# Pairing a binder strand with a DUF4402 domain

An exposed β-strand edge poses a double chemical problem. Its backbone amides and carbonyls need precisely aligned hydrogen-bond partners, while the nonpolar side chains beside it need shelter from water. The target here, a DUF4402 domain-containing protein from Alphaproteobacteria, offers two such edges, and an 85-residue minibinder lays its first strand between them.

Target sequence: MKTHIYSAAGIAALMGLLPGAAAHAASGNASTATGAAAGKVIKPIVLTHTAGAALSFGTFDPGTGGKVIVTTSGAGSVTKAVTFVPGISVTSADQFTLTGGKKQNFSITTTGGAVTNGVNSMAFTTSPSSTSGSTSTTGTFSFTVGGKLTVAGGETGGHYTGSYTATVAYN

Starting binder: SKRKYIMVFAFPDGPEDDPEGMERYESLSAAFDALQQSDDLDAIDAAIESARSLLRDIGPDNPLAAPVRAILNALEEMRREVEAQ

Computed backbone of the complex, before any changes:
Amino acid sequence: MKTHIYSAAGIAALMGLLPGAAAHAASGNASTATGAAAGKVIKPIVLTHTAGAALSFGTFDPGTGGKVIVTTSGAGSVTKAVTFVPGISVTSADQFTLTGGKKQNFSITTTGGAVTNGVNSMAFTTSPSSTSGSTSTTGTFSFTVGGKLTVAGGETGGHYTGSYTATVAYN
Amino acid sequence: SKRKYIMVFAFPDGPEDDPEGMERYESLSAAFDALQQSDDLDAIDAAIESARSLLRDIGPDNPLAAPVRAILNALEEMRREVEAQ
Repeated sequence: MKTHIYSAAGIAALMGLLPGAAAHAASGNASTATGAAAGKVIKPIVLTHTAGAALSFGTFDPGTGGKVIVTTSGAGSVTKAVTFVPGISVTSADQFTLTGGKKQNFSITTTGGAVTNGVNSMAFTTSPSSTSGSTSTTGTFSFTVGGKLTVAGGETGGHYTGSYTATVAYN
Repeated sequence: SKRKYIMVFAFPDGPEDDPEGMERYESLSAAFDALQQSDDLDAIDAAIESARSLLRDIGPDNPLAAPVRAILNALEEMRREVEAQ
């Protein structure tokens, strides 16, 4: 099975004059050159979903309604009349790794959405573990996605699914 | 016996990359939904075998692995509940 790839565009060039002018005066090529700003080229930022990870709100009885909350560490909780089914409910946060240029700043956004079984629908929001950060010395960063599901109460039993979008971009 | 299990997964958007797995997952999900109020052990056992077979075929890295495993766990609990009657 292939990993889903989520890509974003960005720019990270901080050069004075073109190609070469500066440090040594006359011969400064400021580079700015075309793609060799300060002597480096910025890699595209690429978001990869971690294999086997999932955003799961678990298995629950909706009762008369409430919320199901999954933290960015994957811990689940419920409010009001919603109850997890003991022994089989497993919550989890989703997980991503991004790769790009070394020590580059980026931002992360995630959307909410709705899950449905074709009859009923429940809205959810998502929360990433970070909304911004910098890539490592090897150009990587990992984050998780939790969420909050709104349960109206009385929904029919069964399997509900839906989708959300995760986006990363250089600053 | 009346059980009401709501199982919820949210997937990130991205290119579809396993249409056969998705078709089998949709079929398994429909069977799971139909079994919510059932004490038919033969039907529950058939769904369990379908879930196990699908897990073997798609592997642990497939995005569908987590929801298929969750369905399997719930079906196994349903089976235990029916046997305990």

All structures and binding changes described here are computational predictions, not experimental observations. Each step makes one or more swaps in the binder and compares the result with the parent, the best design up to that point.

## Step 1: D13K

Binder D13, just past the strand, hydrogen-bonds to target S163 and T165, and through its backbone to target Y6 and Y164. Versus the parent, D13K is predicted to bind far worse. The variant has no reliable placement on the target. A long, positive side chain may suit this polar spot less well than a short, negative one.

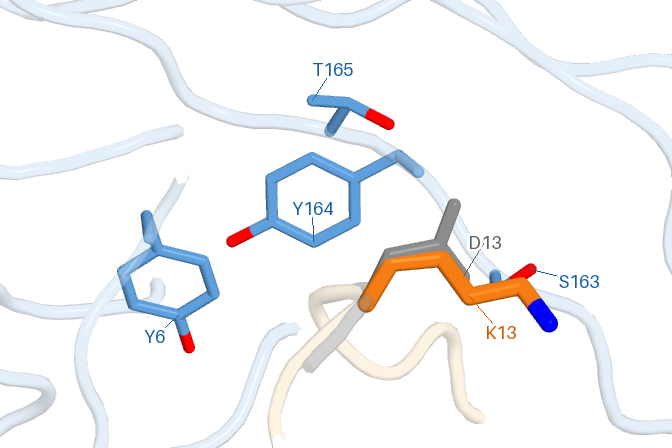
D13K beside target Y6, S163, Y164 and T165, with the old side chain in gray, the new one in orange and target residues in blue. The close-ups each come from a single predicted structure, whose polar contacts are dashed; the description keeps to bonds found in a majority of the models.

## Step 2: F11Y

Binder F11 rests on target T161 and pairs its backbone with G162 and Y164. The F11Y variant is expected to bind much less tightly than the parent. No convincing complex emerges. Tyrosine adds only a hydroxyl, so the ring's tip may have little room or no polar partner.

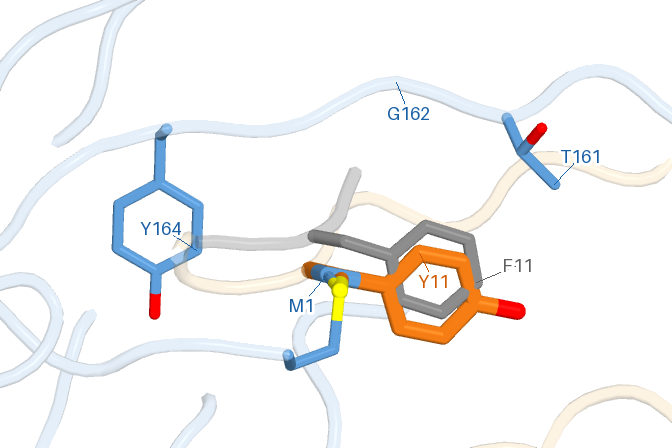
F11Y with target M1, T161, G162 and Y164.

## Step 3: F11G, D18N, D33F, D61T

Besides F11, this step changes binder D18, which has no lasting target contact; D33, which touches target G158 and hydrogen-bonds to the H159 backbone; and D61, which lies against target A51. Predicted engagement of the target wanes sharply, and the binder's position becomes uncertain. Glycine could loosen the strand, and phenylalanine cannot make the aspartate's hydrogen bond, but neither effect is isolated.

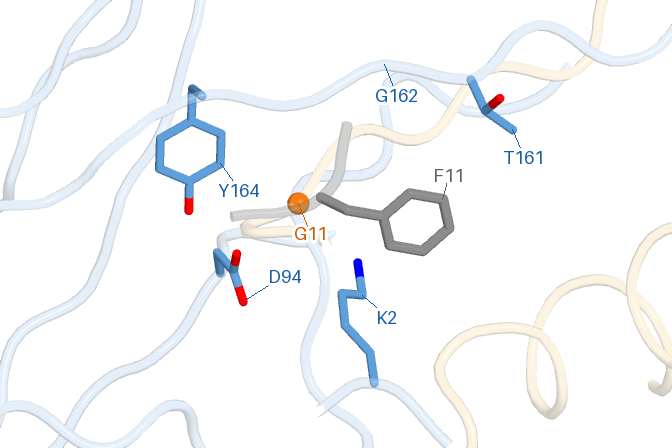
F11G with target K2, D94, T161, G162 and Y164.

## Step 4: K4R, A10V, D17Q, P60A

Binder K4 touches target P62 and hydrogen-bonds to the E155 backbone. Binder A10 pairs with target L55 and packs against L55 and F124. Binder D17 touches target K2, and binder P60 grazes target G52. With these swaps, the computed affinity falls steeply.

V10 also reaches target F57, S163 and Y164, but R4 loses the hydrogen bond and Q17 leaves the target. Binder V8 parts from target Y160, and binder P12 from target Y6. Valine may crowd the strand's seat, though the other swaps could contribute.

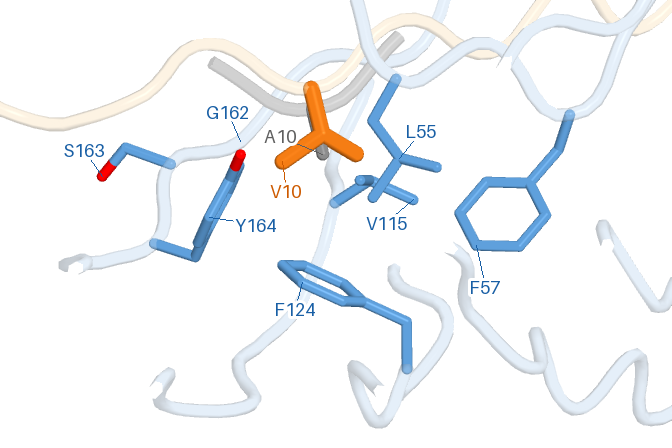
A10V with target L55, F57, V115, F124, G162, S163 and Y164.

## Step 5: I6V, Y25F, Q36E, D61E

Binder I6 pairs with target F60 and nestles among F60, P62, E155, T156 and Y160. Binder Y25 brushes target H159 and T161, while Q36 touches target G157 and D61 touches target A51. These swaps probably leave the binder binding far less tightly, according to the model, which finds no dependable arrangement. Valine might underfill the I6 pocket, but its share cannot be separated.

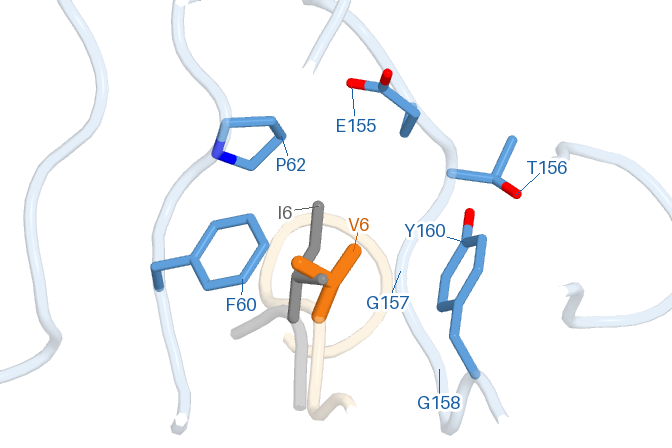
I6V with target F60, P62, E155, T156, G157, G158 and Y160.

## Step 6: V8D, E16K, D18G, F32L

Binder V8 pairs with target F57 and G58 and packs among F57, F60, V115, L149 and Y160. Binder F32 covers target G158, E16 grazes target H4, and D18 has no steady partner. With these swaps in place, predicted binding is much weaker than for the parent, and no trustworthy pose remains. V8D is the leading suspect, since burying a carboxylate among nonpolar residues is costly.

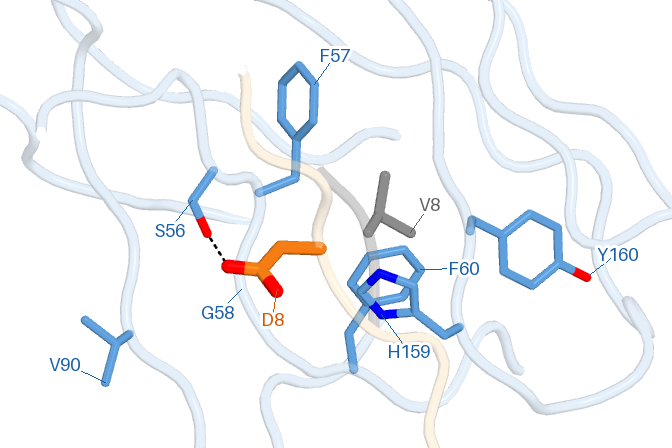
V8D with target S56, F57, G58, F60, V90, H159 and Y160.

## Step 7: F9L

Binder F9 lies across target A54 and S56 while its backbone pairs with Y160 and G162. Versus the parent, F9L is predicted to bind far worse. The model cannot place it with confidence. Leucine is also hydrophobic, which suggests that the ring's broad, flat shape matters over these small residues.

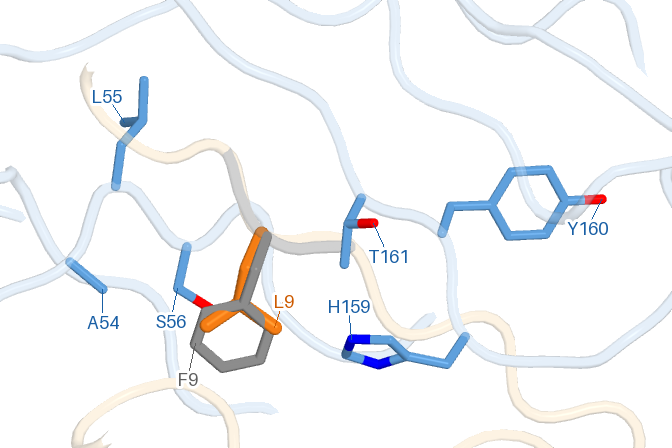
F9L with target A54, L55, S56, H159, Y160 and T161.

## Step 8: K4R, M7K, V8I, P63K

Binder K4 contacts target P62 and E155, M7 pairs with target G158 and Y160, V8 fills its nonpolar pocket, and P63 touches target M1. The combined variant is expected to bind much less tightly than the parent. Its position is unresolved. Added charge on the strand or extra bulk in the pocket could each be responsible.

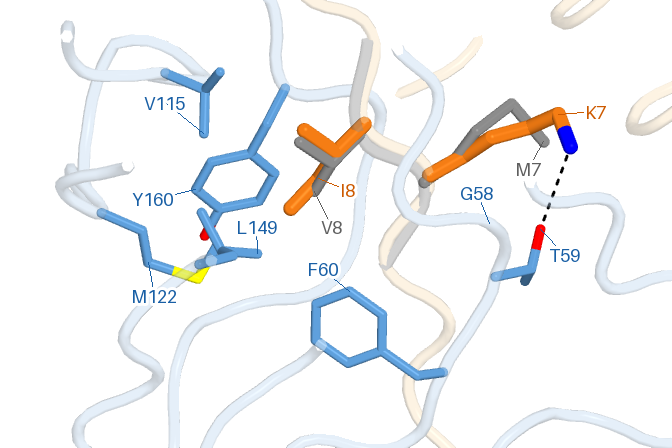
V8I and M7K with target G58, T59, F60, V115, M122, L149 and Y160.

## Step 9: Q36E

Binder Q36, on the first helix, rests against target G157. Modelled engagement by the Q36E variant wanes sharply, leaving no credible complex. The shape hardly changes, so charge is the likely cause: a carboxylate may be repelled by nearby backbone carbonyls. This swap alone could also account for step 5.

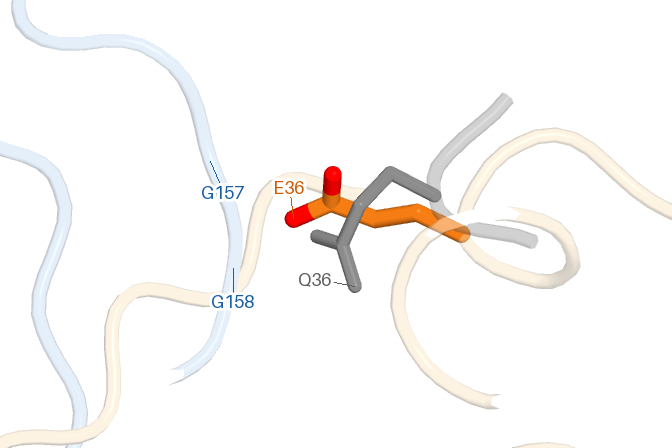
Q36E with target G157 and G158.

## Step 10: F9R

This step returns to binder F9, the ring over target A54 and S56. With F9R, the predicted affinity falls steeply, and the binder finds no settled position. Like leucine, arginine lacks an aromatic ring, which strengthens the inference that this surface wants one.

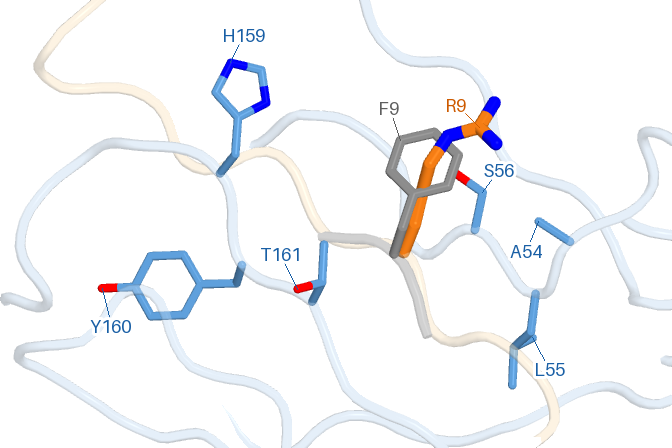
F9R with target A54, L55, S56, H159, Y160 and T161.

## Step 11: K4N

Binder K4, just before the strand, touches target P62 and hydrogen-bonds to the E155 backbone. K4N probably leaves the binder binding more tightly, according to the model. N4 gives up P62 but hydrogen-bonds to the backbone of both E155 and G157. A short amide seems to match this loop better than a long, flexible cation. The K4N variant becomes the parent.

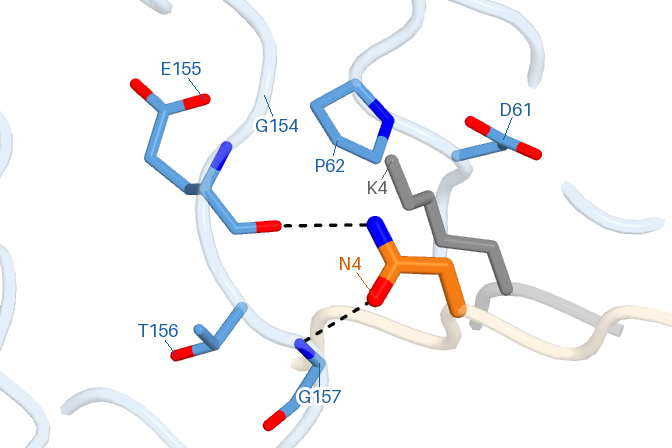
K4N with target D61, P62, G154, E155, T156 and G157.

## Step 12: V8L, Q36I, N62G, P63L

Binder V8 occupies its pocket and Q36 touches target G157 and G158. In this parent, binder N62 and P63 have no steady contacts. With these swaps in place, predicted binding is much weaker than for the parent.

The binder shifts. L8 keeps its backbone pairing but no longer packs against target F60, I36 retains its neighbours, and G62 and L63 only skim the target. Binder Y25 gains a hydrogen bond to target H159 while D33 loses one. Leucine may fit the pocket poorly, although no variant tests it alone.

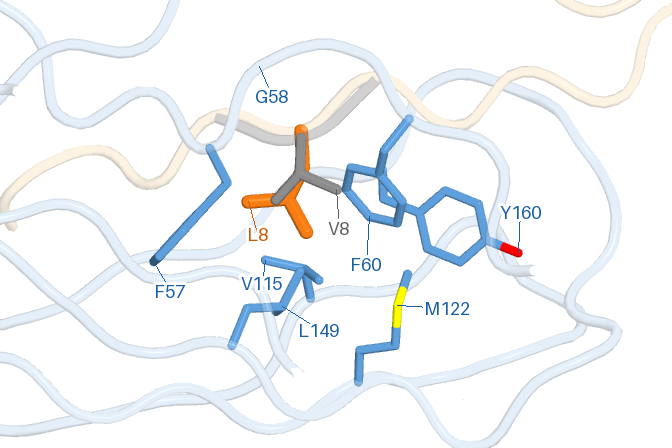
V8L with target F57, G58, F60, V115, M122, L149 and Y160.

## Step 13: D13K

In the present parent, binder D13 contacts the target only through backbone pairing with Y164. Versus this parent, D13K is predicted to bind far worse, again without a reliable pose. Lost side-chain hydrogen bonds cannot explain that here, so lysine's charge or length is the more plausible cause.

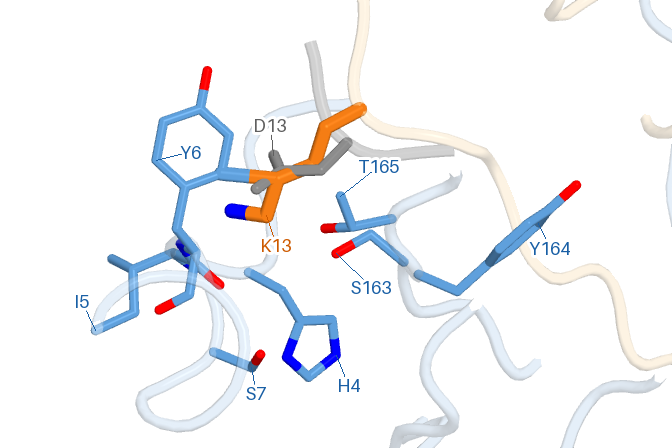
D13K with target H4, I5, Y6, S7, S163, Y164 and T165.

## Step 14: A10L

Binder A10 points its methyl group toward target L55 and F124. Taken alone, A10L is expected to make binding far less tight. L10 additionally touches target F57, V115, G162 and Y164, yet binder D13 loses its backbone pairing with Y164, and binder I6 and V8 lose some packing. As with valine in step 4, extra bulk may wedge the strand out of place.

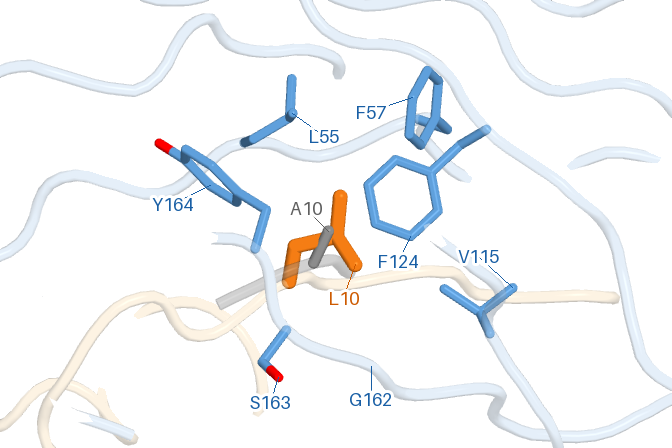
A10L with target L55, F57, V115, F124, G162, S163 and Y164.

## Step 15: E77Y

Binder E77, on the third helix, lies against target I88. Predicted engagement of the target by the E77Y variant intensifies. Y77 touches the same residue, and binder I6 loses contact with target T156, so the contacts alone do not explain the gain. An aromatic ring probably covers isoleucine more favorably than a carboxylate does. E77Y joins K4N in the parent.

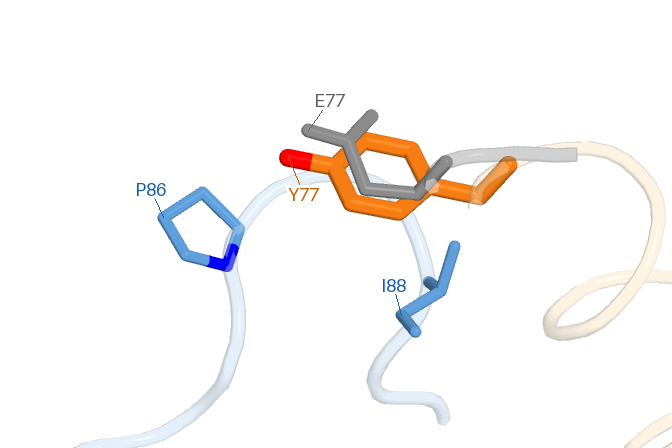
E77Y with target P86 and I88.

## Step 16: M7I, G21A, F32Y, A34R

Binder M7 pairs with target G158 and Y160 and touches H159, while F32 covers target G158 and H159. Binder G21 and A34 have no lasting contacts. With these swaps, the computed affinity rises.

The binder shifts, and I7 adds packing on target T59 and a backbone hydrogen bond to H159. Binder I6 gains target T156 and G157, while V8 loses Y160. Y32 keeps its neighbours, and A21 and R34 make no steady contact. Isoleucine favors strands and alanine favors helices, so both may steady the binder, but the credit belongs to the group. All four swaps are kept.

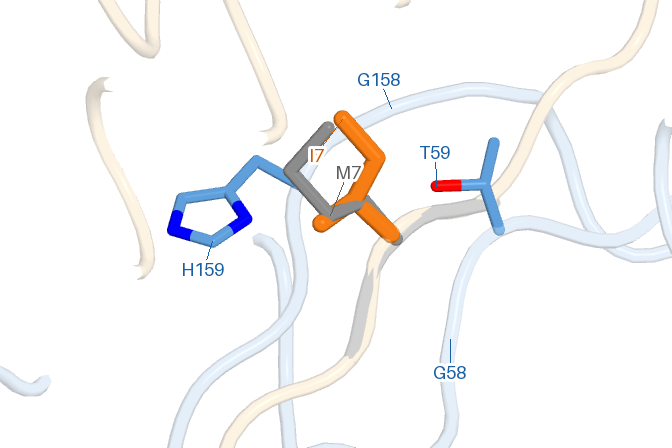
M7I with target G58, T59, G158 and H159.

## What this target wants from a binder

The best design carries K4N, M7I, G21A, F32Y, A34R and E77Y. It is predicted to bind far better than the start, with a confidently modelled interface.

Final binder: SKRNYIIVFAFPDGPEDDPEAMERYESLSAAYDRLQQSDDLDAIDAAIESARSLLRDIGPDNPLAAPVRAILNALEYMRREVEAQ

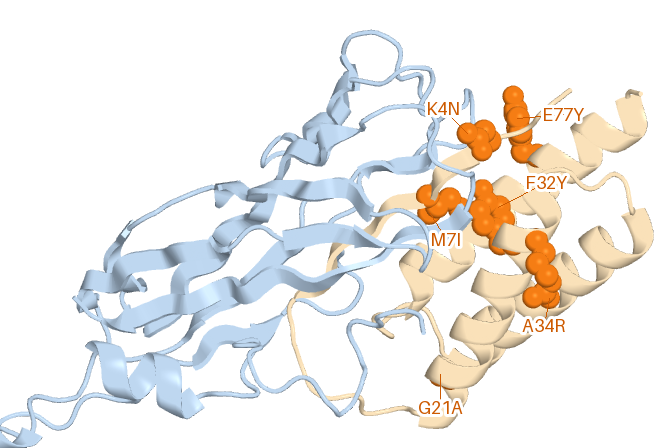
The whole final complex, with the target in pale blue, the binder in pale orange and side chains that differ from the start as orange spheres.

The predictions favor a binder strand, spanning positions 5 to 12, that pairs its backbone with target L55 to F60 on one side and G158 to Y164 on the other. Its inward face carries nonpolar side chains of closely matched size: I6, V8, a small A10 and P12. Its other face favors phenylalanine at 9 and 11 and accepts isoleucine at 7. A short amide at 4 and aspartate at 13 suit the ends.

On the binder's helices, the predictions favor neutral Q36 by target G157 and aromatic Y77 over target V85 and I88. Binder Y25, S29, Y32 and D33 gather around target G158 and H159.

Single swaps argue against bulk at binder position 10, leucine or arginine at 9, tyrosine at 11, lysine at 13 and negative charge at 36. Grouped swaps suggest, less firmly, leaving V8 alone. At this site, the predictions favor a fit that preserves backbone pairing over one that merely touches more of the target.